Mutations of a minibinder against the hydrogenase maturation factor HoxW

The target is the [NiFe] hydrogenase HoxFUYH(E) maturation factor HoxW from a Gammaproteobacteria bacterium.

Target sequence: MPEPLVAPEPTKPILIFAYGNPSRGDDALGPALLQRLAEKIEHSDLHTGVELLTDFQLQIEHALDMENRRQVIFVDASITPEKAFSFSLLEGEKDDSYSSHAMSPEALLNLFQQLHPDDSTEVFLLAIRGYRFDLGQPLTGQAEINLEQAVDYIYQRLLSTA

Starting binder sequence: MKKRPFLKVAKNLTPEEYEEYKKEFLEERIEAIEIRLERYEEELPEIKELLEKASPEQKEEIEKILEAQKEQIEREKEKLEKLKAER

In silico complex, binder last:
Amino acid sequence: MPEPLVAPEPTKPILIFAYGNPSRGDDALGPALLQRLAEKIEHSDLHTGVELLTDFQLQIEHALDMENRRQVIFVDASITPEKAFSFSLLEGEKDDSYSSHAMSPEALLNLFQQLHPDDSTEVFLLAIRGYRFDLGQPLTGQAEINLEQAVDYIYQRLLSTA
Amino acid sequence: MKKRPFLKVAKNLTPEEYEEYKKEFLEERIEAIEIRLERYEEELPEIKELLEKASPEQKEEIEKILEAQKEQIEREKEKLEKLKAER
């Protein structure tokens, strides 16, 4: 008996890809943002236009997840923001020093742009300030505060641009 | 530091050429997963030791960390099996 054909669902126009290793202290900020954001949009119309993806680290195959998007927001932990977080347009960067381990969001964007030179997808980085990255440690108290501010920011942005 | 051949060759690839290029790096991708998987598995007993020493206030969070690690190990094993089947 042949199985019925199912049309693929259309790709959601907004991708939020938050990455980090939850076993490594404040590196959990990315995955934690996604968890809290998912709870906020679960009962709203936002969930139909926003896809949430996570992994411990970026991999080259994730360039495929960026296809057919109006907007992509990468989320990670960083020690460089002076405030709770920074939000900025991401620019592609060739990574000649890249090893076989983790891929930077700039290098992934560069690959995506080479594959799709005419694509007008807007790509952003939300970098949440973290402090401690030791194995088995929970989020620091200050990172929890920063996380809350970043979640509120992204949620309000989605409400105004979805 | 060694340059990644994929990133140097990735310029102007079609989606089909990109998929073909990923297959050419199959052994490198397998090795990268094996290295990550070994590291994550070595970390399990360390996380379990931290859980045994944890205060009652800390236990719930460390248990969540342990479960997330186990789930990631399973995901990496599934990726590894799929890649090895492509050999």
């Amino acid at each position: 008996m042949p199985e019925p054909l199912v049309a693929p669902e259309p790709t959601k126009p907004i991708l939020i890809f938050a990455y980090g290793n939850p076993s490594r202290g404040d590196d959990a900020l990315g995955p934690a943002l996604l968890q809290r954001l998912a709870e906020k949009i679960e009962h709203s119309d936002l969930h139909t236009g926003v896809e949430l993806l996570t992994d411990f680290q970026l991999q080259i195959e994730h360039a495929l997840d960026m296809e057919n998007r109006r907007q992509v927001i990468f989320v990670d932990a960083s020690i460089t923001p002076e405030k709770a977080f920074s939000f900025s347009l991401l620019e592609g960067e060739k990574d000649d020093s890249y090893s076989s381990h983790a891929m930077s969001p700039e290098a992934l964007l560069n690959l995506f742009q080479q594959l799709h030179p005419d694509d007008s997808t807007e790509v952003f980085l939300l970098a949440i300030r973290g402090y401690r990255f030791d194995l088995g440690q929970p989020l620091t108290g200050q990172a929890e505060i920063n996380l809350e501010q970043a979640v509120d920011y992204i949620y309000q942005r989605l409400l105004s641009t979805a | 530091m060694k340059k990644r051949p994929f990133l140097k060759v990735a310029k102007n690839l079609t989606p089909e050429e990109y998929e073909e290029y990923k297959k050419e790096f199959l052994e490198e991708r397998i090795e990268a997963i094996e290295i990550r998987l070994e590291r994550y598995e070595e970390e399990l007993p360390e996380i379990k030791e931290l859980l045994e020493k944890a205060s009652p206030e800390q236990k719930e969070e460390i248990e969540k960390i342990l479960e997330a690690q186990k789930e990631q190990i399973e995901r990496e094993k599934e990726k590894l099996e799929k890649l090895k089947a492509e050999r």

All structures here are predicted, and each verdict on binding comes from scoring their interfaces, not from measurement.

1. The mutation Glu43 to Asp shortens a side chain in the binder's first helix that forms a salt bridge with target Arg24 and rests against target Leu135. The variant is superior by the score and becomes the parent. Asp43 keeps both interactions while the pose shifts: binder Tyr21 replaces Tyr18 against target Leu115, and binder Arg36 reaches target Gln57. Holding the same charge one methylene closer to the helix may let the binder seat better.

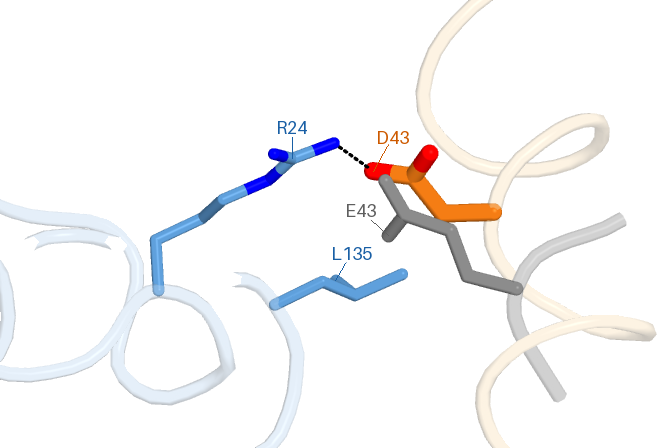
Glu43 to Asp beside target Arg24 and Leu135, with the old side chain gray, the new one orange and target residues blue. Only one of the repeated predictions is pictured each time, with dashes for its possible hydrogen bonds; the text follows the consensus of the predictions, so the two can differ.

2. Binder Ile65, in the second helix, lies against target Ser23 and Gly136 and is changed to Tyr. This is predicted to impair binding severely. No reliable pose emerges, so the new contacts are unknown, but an aromatic ring may be too large to fit against these target loops.

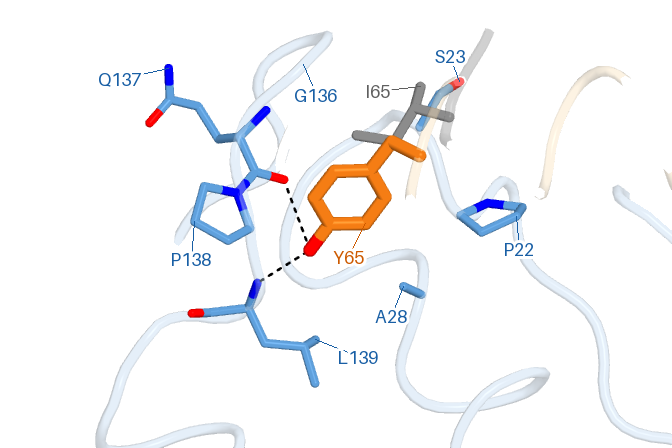
Ile65 to Tyr, with target Pro22, Ser23 and Gly136 to Leu139.

3. This variant combines Val9 to Pro, at an N-terminal loop position with no lasting target contact, and Ile47 to Leu, at a first-helix position touching target Leu135. By the score it is superior, and both mutations are carried forward. Pro9 grazes target Pro117, while Leu47 touches target Ser23 as well as Leu135. A stiffer loop or a better-fitting branch could be responsible; their contributions cannot be separated.

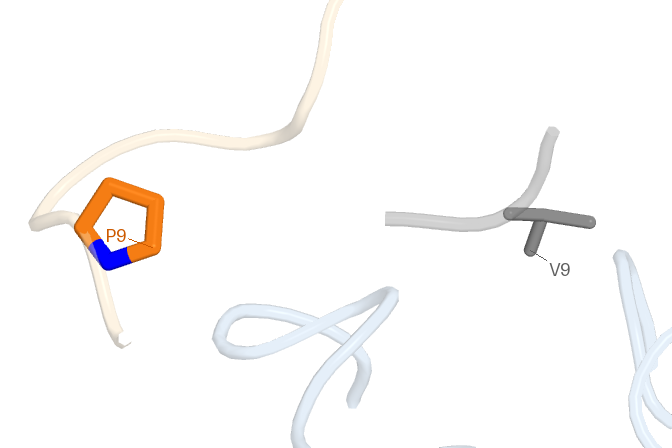
Val9 to Pro, with the old binder superimposed on the new pose and no target residue near enough to draw.

4. Asp43 to Glu restores the original residue where the binder pairs with target Arg24 and touches Leu135. The reversal is predicted to impair binding, and Asp stays. Glu43 has the same partners, so the contacts alone do not explain the difference. Together with the first variant, it suggests that the shorter acid offers better geometry.

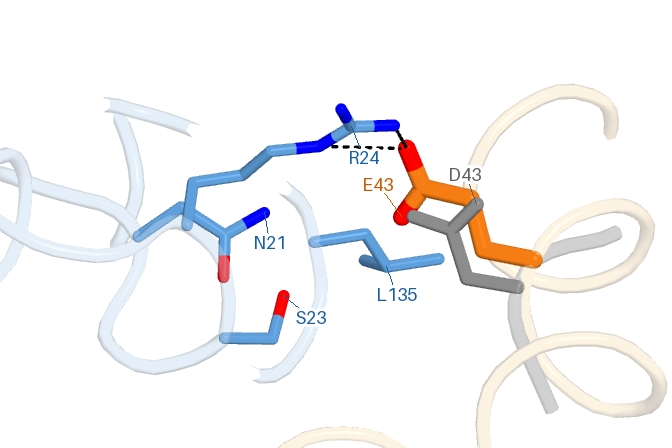
Asp43 to Glu, with target Asn21, Ser23, Arg24 and Leu135.

5. Leu47 to Met alters the residue lying against target Ser23 and Leu135, and Ala68 to Gly trims a second-helix residue that brushes target Pro22 and Phe56. The pair is far inferior by the score. Met47 keeps its partners, and Gly68 retains only the faint contact with Phe56. Such small contact changes hardly explain the loss, although flexible Met may fit less snugly and Gly may destabilize the helix.

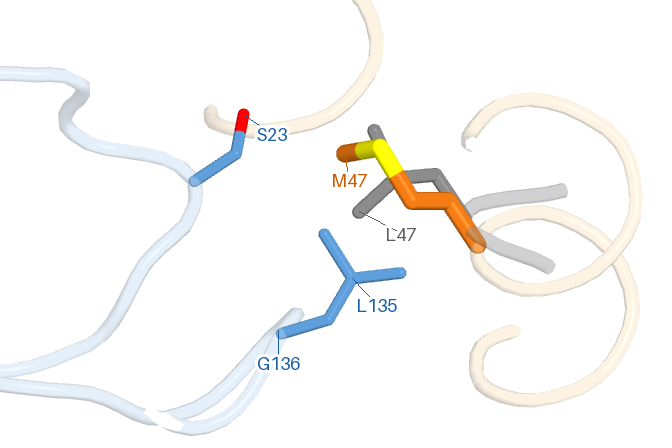
Leu47 to Met, with target Ser23, Leu135 and Gly136.

6. Lys8 to His changes a loop residue touching target Gln114. It comes with three first-helix mutations: Tyr18 to Asn, beside target Leu64; Glu28 to Phe, in light contact with target Ile60 and Ser99; and Tyr40 to Ser, whose ring lies on target Phe56 and hydrogen-bonds to Gln57. Binding is predicted to be greatly impaired. The complex cannot be modelled with confidence. Losing two aromatic rings is a plausible cause, but no mutation is isolated.

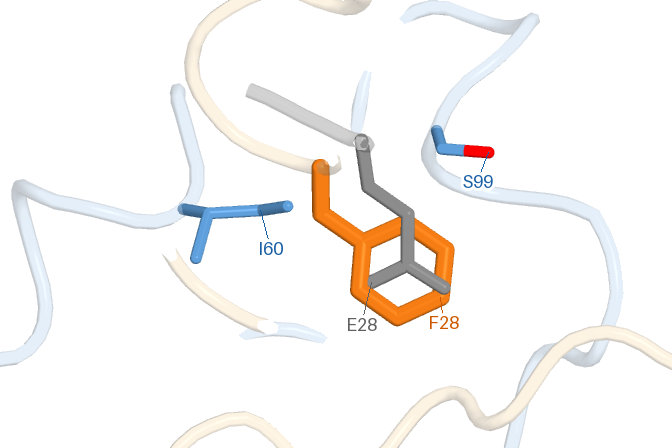
Glu28 to Phe near target Ile60 and Ser99, with the variant superimposed on the earlier design's pose.

7. The binder receives Tyr21 to Met, Phe25 to Met, Arg29 to Lys and Ile65 to His. In the parent, the two first-helix rings cover target Ile60, Leu111 and Leu115 between them, Arg29 pairs with target Glu61, and Ile65 touches target Ser23. The score places the variant far below the parent. The pose shifts, neither Met holds a contact, and Lys29 touches Ile60 and Glu61 without a salt bridge. His65 gains hydrogen bonds at target Pro22 and Ser23, which apparently cannot offset the lost packing and charge pairing.

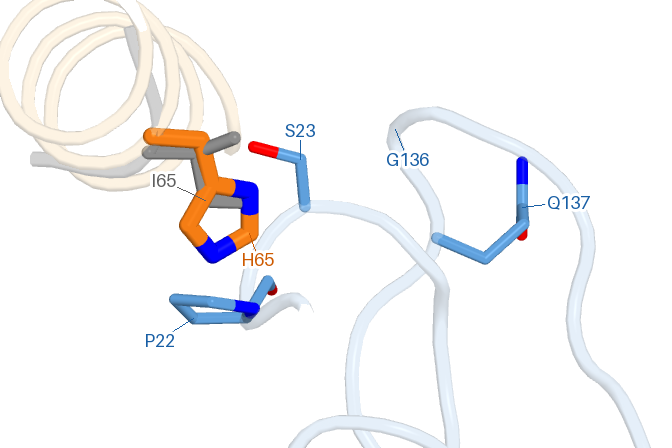
Ile65 to His, with target Pro22, Ser23, Gly136 and Gln137.

8. In the loop, Arg4 to Leu replaces a residue touching target Tyr98, and Ala10 to Leu replaces one with no stable contact. In the first helix, Tyr21 to Phe alters the ring against target Leu111 and Leu115, and Glu28 to Ile removes a charge that grazes target Ile60 and Ser99. The set is predicted to improve binding and becomes the parent. Leu4 and Ile28 both meet Ile60, and Phe21 stays on Leu115, which Leu10 now engages through packing and a backbone-to-backbone hydrogen bond. Binder Lys11 also gains a salt bridge with target Asp118. Nonpolar cover for nonpolar target residues and a better-anchored loop probably help, though the credit belongs to the group.

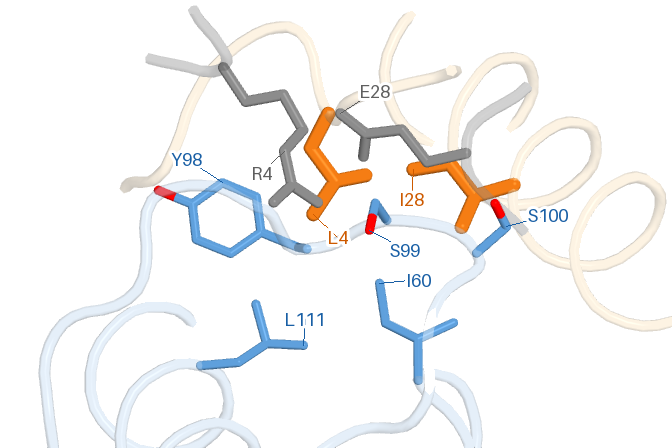
Glu28 to Ile and Arg4 to Leu, with target Ile60, Tyr98, Ser99, Ser100 and Leu111.

9. The mutations are Leu10 to Pro, Lys11 to Phe, Phe25 to Tyr and, in the second helix, Lys79 to Asp. The old residues respectively hydrogen-bond to target Leu115, pair with Asp118, lie on Ile60 and Glu61, and pair with Glu61. This variant is markedly inferior by the score. In a shifted pose, Phe11 touches target Pro117 and Tyr25 keeps Ile60, but Pro10 and Asp79 hold no contact. Proline has no backbone NH to donate, and both salt bridges are gone, so several losses probably add up.

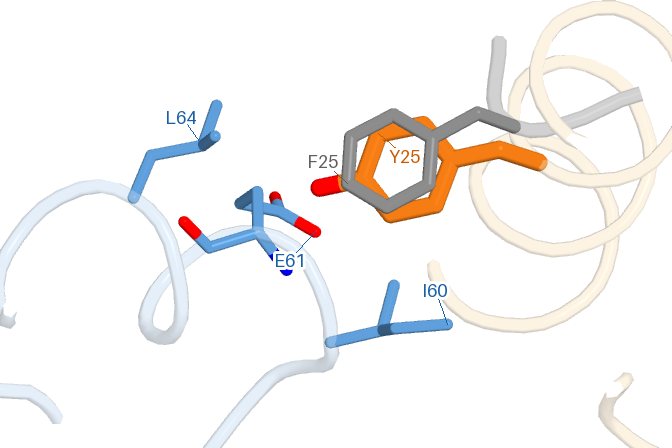
Phe25 to Tyr, with target Ile60, Glu61 and Leu64.

10. Phe21 to Arg, Ile28 to Lys and Ala32 to Gly change first-helix residues resting on target Leu115, on Ile60 and Ser99, and on Ser100, respectively. Glu76 to Ile removes a second-helix acid close to target Asp55. Together they are predicted to impair binding heavily. Ile76 reaches target Phe56, but Arg21 and Lys28 make only glancing contacts and Gly32 no steady one. Charged side chains are likely poor partners for Leu115 and Ile60.

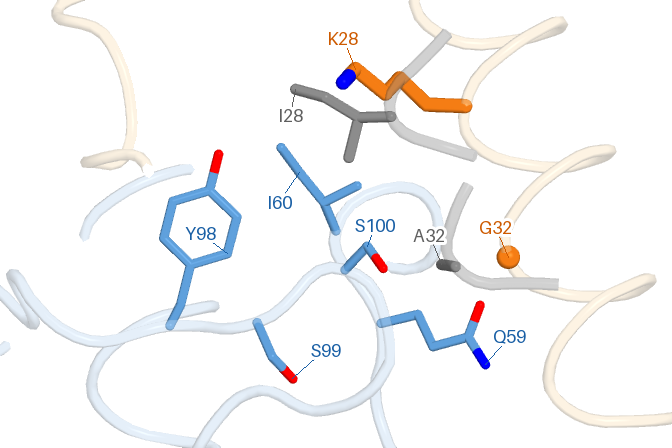
Ile28 to Lys and Ala32 to Gly, with target Gln59, Ile60 and Tyr98 to Ser100.

11. Glu76 to Tyr, made alone, addresses the like-charge pairing with target Asp55. The variant is level with the parent by the score and is not kept. Tyr76 hydrogen-bonds to target Asp55 and Gln59, while binder Arg36 gives up target Gln57 and Gln59 for backbone hydrogen bonds at Leu58 and Ser100. The gains and losses may cancel, or the original repulsion may cost little.

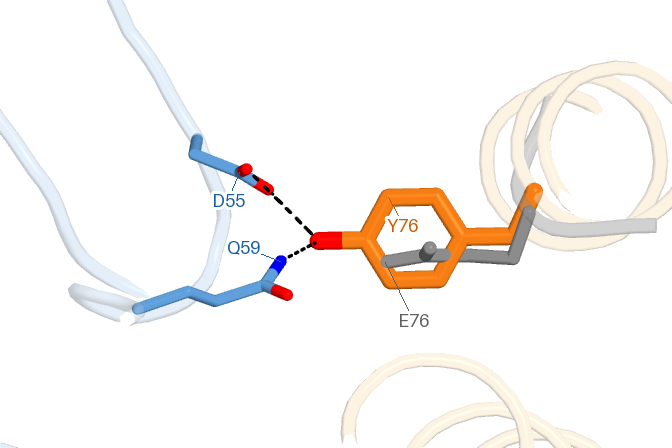
Glu76 to Tyr, with target Asp55 and Gln59.

12. Glu76 to Tyr, again beside target Asp55, is joined by Lys77 to Glu at a neighboring position with no persistent target contact. Predicted binding is essentially unchanged, and the parent stands. Tyr76 makes the same hydrogen bonds as before, and Glu77 remains out of contact, which probably explains why reversing its charge matters little.

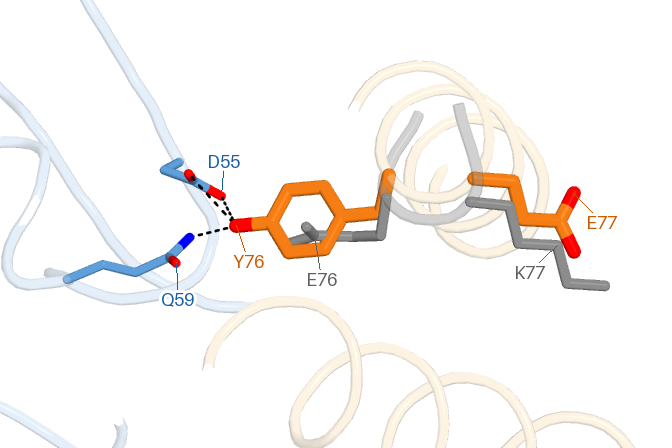
Glu76 to Tyr and Lys77 to Glu, with target Asp55 and Gln59.

13. Lys8 to Leu changes a loop residue that skims target Gln114 and Leu115, and Gln69 to Val replaces a second-helix residue hydrogen-bonded to target Ser23. The score is about the same, so neither is adopted. Leu8 remains peripheral, and Val69 only brushes target Ser23 and Phe56. The hydrogen bond appears dispensable in this combination, perhaps because water can satisfy the serine instead.

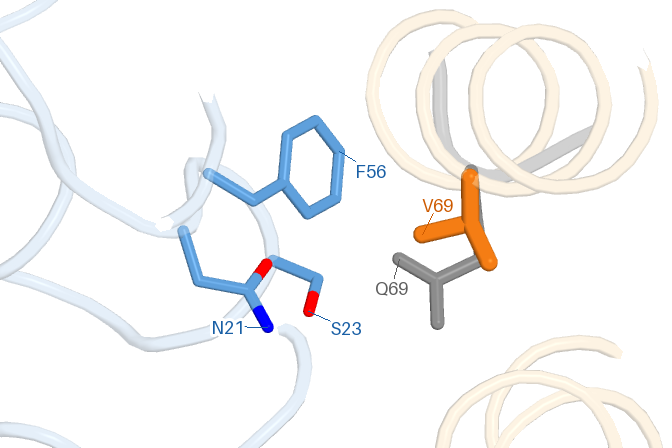
Gln69 to Val, with target Asn21, Ser23 and Phe56.

14. Arg29 to Met neutralizes a first-helix residue that both lies against target Glu61 and forms a salt bridge with it. Binding is predicted to be neither improved nor impaired, and Arg stays. Met29 preserves the packing without the charge. This salt bridge therefore seems to add little, possibly because binder Lys79 also pairs with Glu61 in the parent.

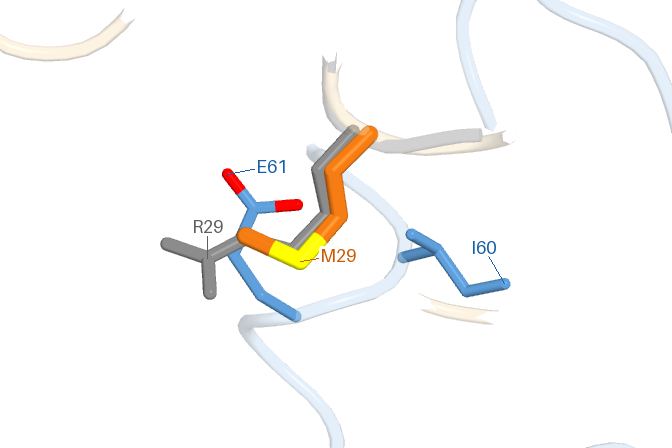
Arg29 to Met, with target Ile60 and Glu61.

15. Leu50 to Ser shrinks a first-helix residue at the fringe of target Leu135 and Gly136. The variant is comparable by the score and is set aside. Ser50 makes the same faint contacts, suggesting that the leucine buries little surface there.

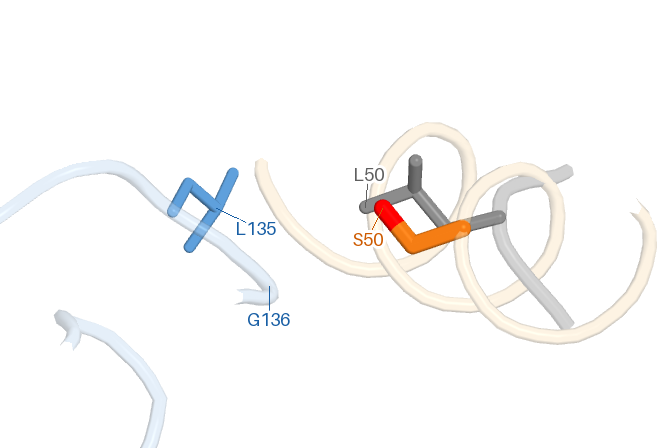
Leu50 to Ser, with target Leu135 and Gly136.

16. Lys3 to Gln removes a loop charge in marginal contact with target Asp96 and Tyr98. No real change in binding is predicted, and the parent is retained. Gln3 grazes only Asp96. The lysine has no salt bridge to lose, which may account for the indifference.

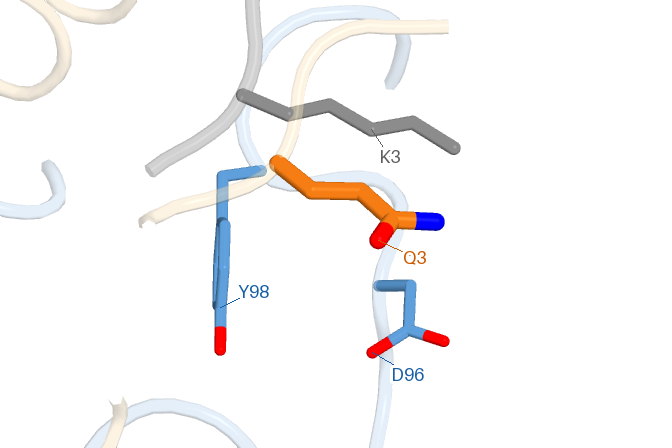
Lys3 to Gln, with target Asp96 and Tyr98.

17. In the second helix, Ile62 to Val shortens a residue that just reaches target Gly136, and Glu76 to Arg reverses the charge beside target Asp55. The variant is inferior by the score. Val62 keeps its light contact and Arg76 forms a salt bridge with Asp55, but hydrogen bonds from binder Gln72 to Asp55 and from binder Arg36 to target Gln59 disappear. The new pair may disrupt an existing polar network, although an effect of Val62 cannot be excluded.

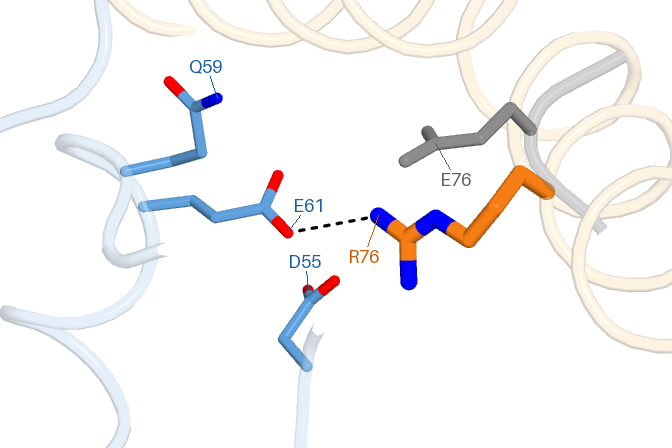
Glu76 to Arg, with target Asp55, Gln59 and Glu61.

18. Lys3 to His places a ring at the loop position bordering target Asp96 and Tyr98. By the score the variant matches the parent, which is kept. His3 brushes Asp96 alone, and minor contacts rearrange around target Tyr98 and Ser99. As with Gln, the position seems too peripheral to matter much.

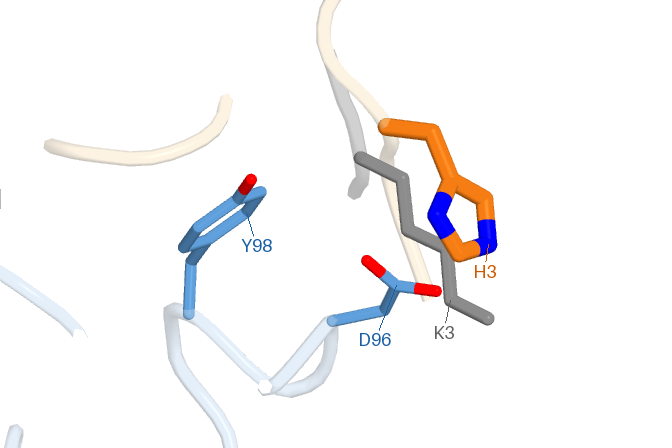
Lys3 to His, with target Asp96 and Tyr98.

The best design is variant 8, which is far superior to the starting binder by the score and has a confidently predicted interface. It carries Arg4 to Leu, Val9 to Pro, Ala10 to Leu, Tyr21 to Phe, Glu28 to Ile, Glu43 to Asp and Ile47 to Leu.

Final binder sequence: MKKLPFLKPLKNLTPEEYEEFKKEFLEIRIEAIEIRLERYEEDLPELKELLEKASPEQKEEIEKILEAQKEQIEREKEKLEKLKAER

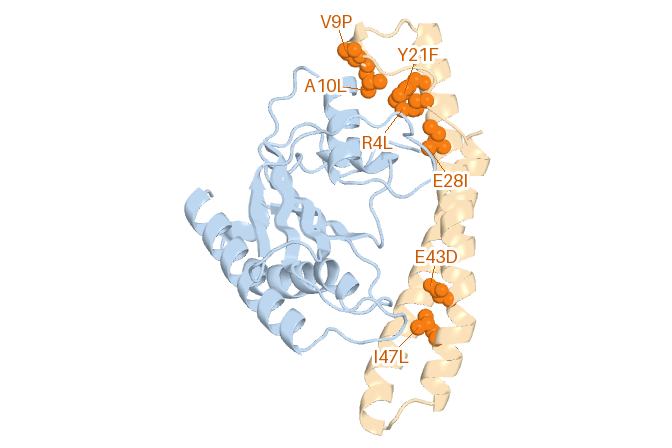
The final complex, with the target pale blue, the binder pale orange and side chains that differ from the start as orange spheres.

The predictions favor a binder that covers target Ile60 and Leu115 with nonpolar side chains: Leu4, Phe25 and Ile28 on the former, and Leu7, Leu10 and Phe21 on the latter. They also favor a loop held by the backbone hydrogen bond of binder Leu10 and the salt bridge from Lys11 to target Asp118. Support for these features comes from contacts and grouped mutations, as it does for keeping binder Tyr40 against target Phe56 and Gln57.

Around target Ser23, Arg24 and Leu135, the predictions favor a short acid at binder position 43, the best-isolated improvement, with branched aliphatic residues at 47 and 65. Binder positions 3, 8, 29, 50, 69 and 77 tolerate certain substitutions, and extra polar bonds from position 76 bring no predicted gain.

The predictions argue against Tyr at 65 and, less directly, against Gly in the contacting helices, Pro at 10, charged residues at 21 and 28, and the removal of aromatic rings from the first helix's binding face.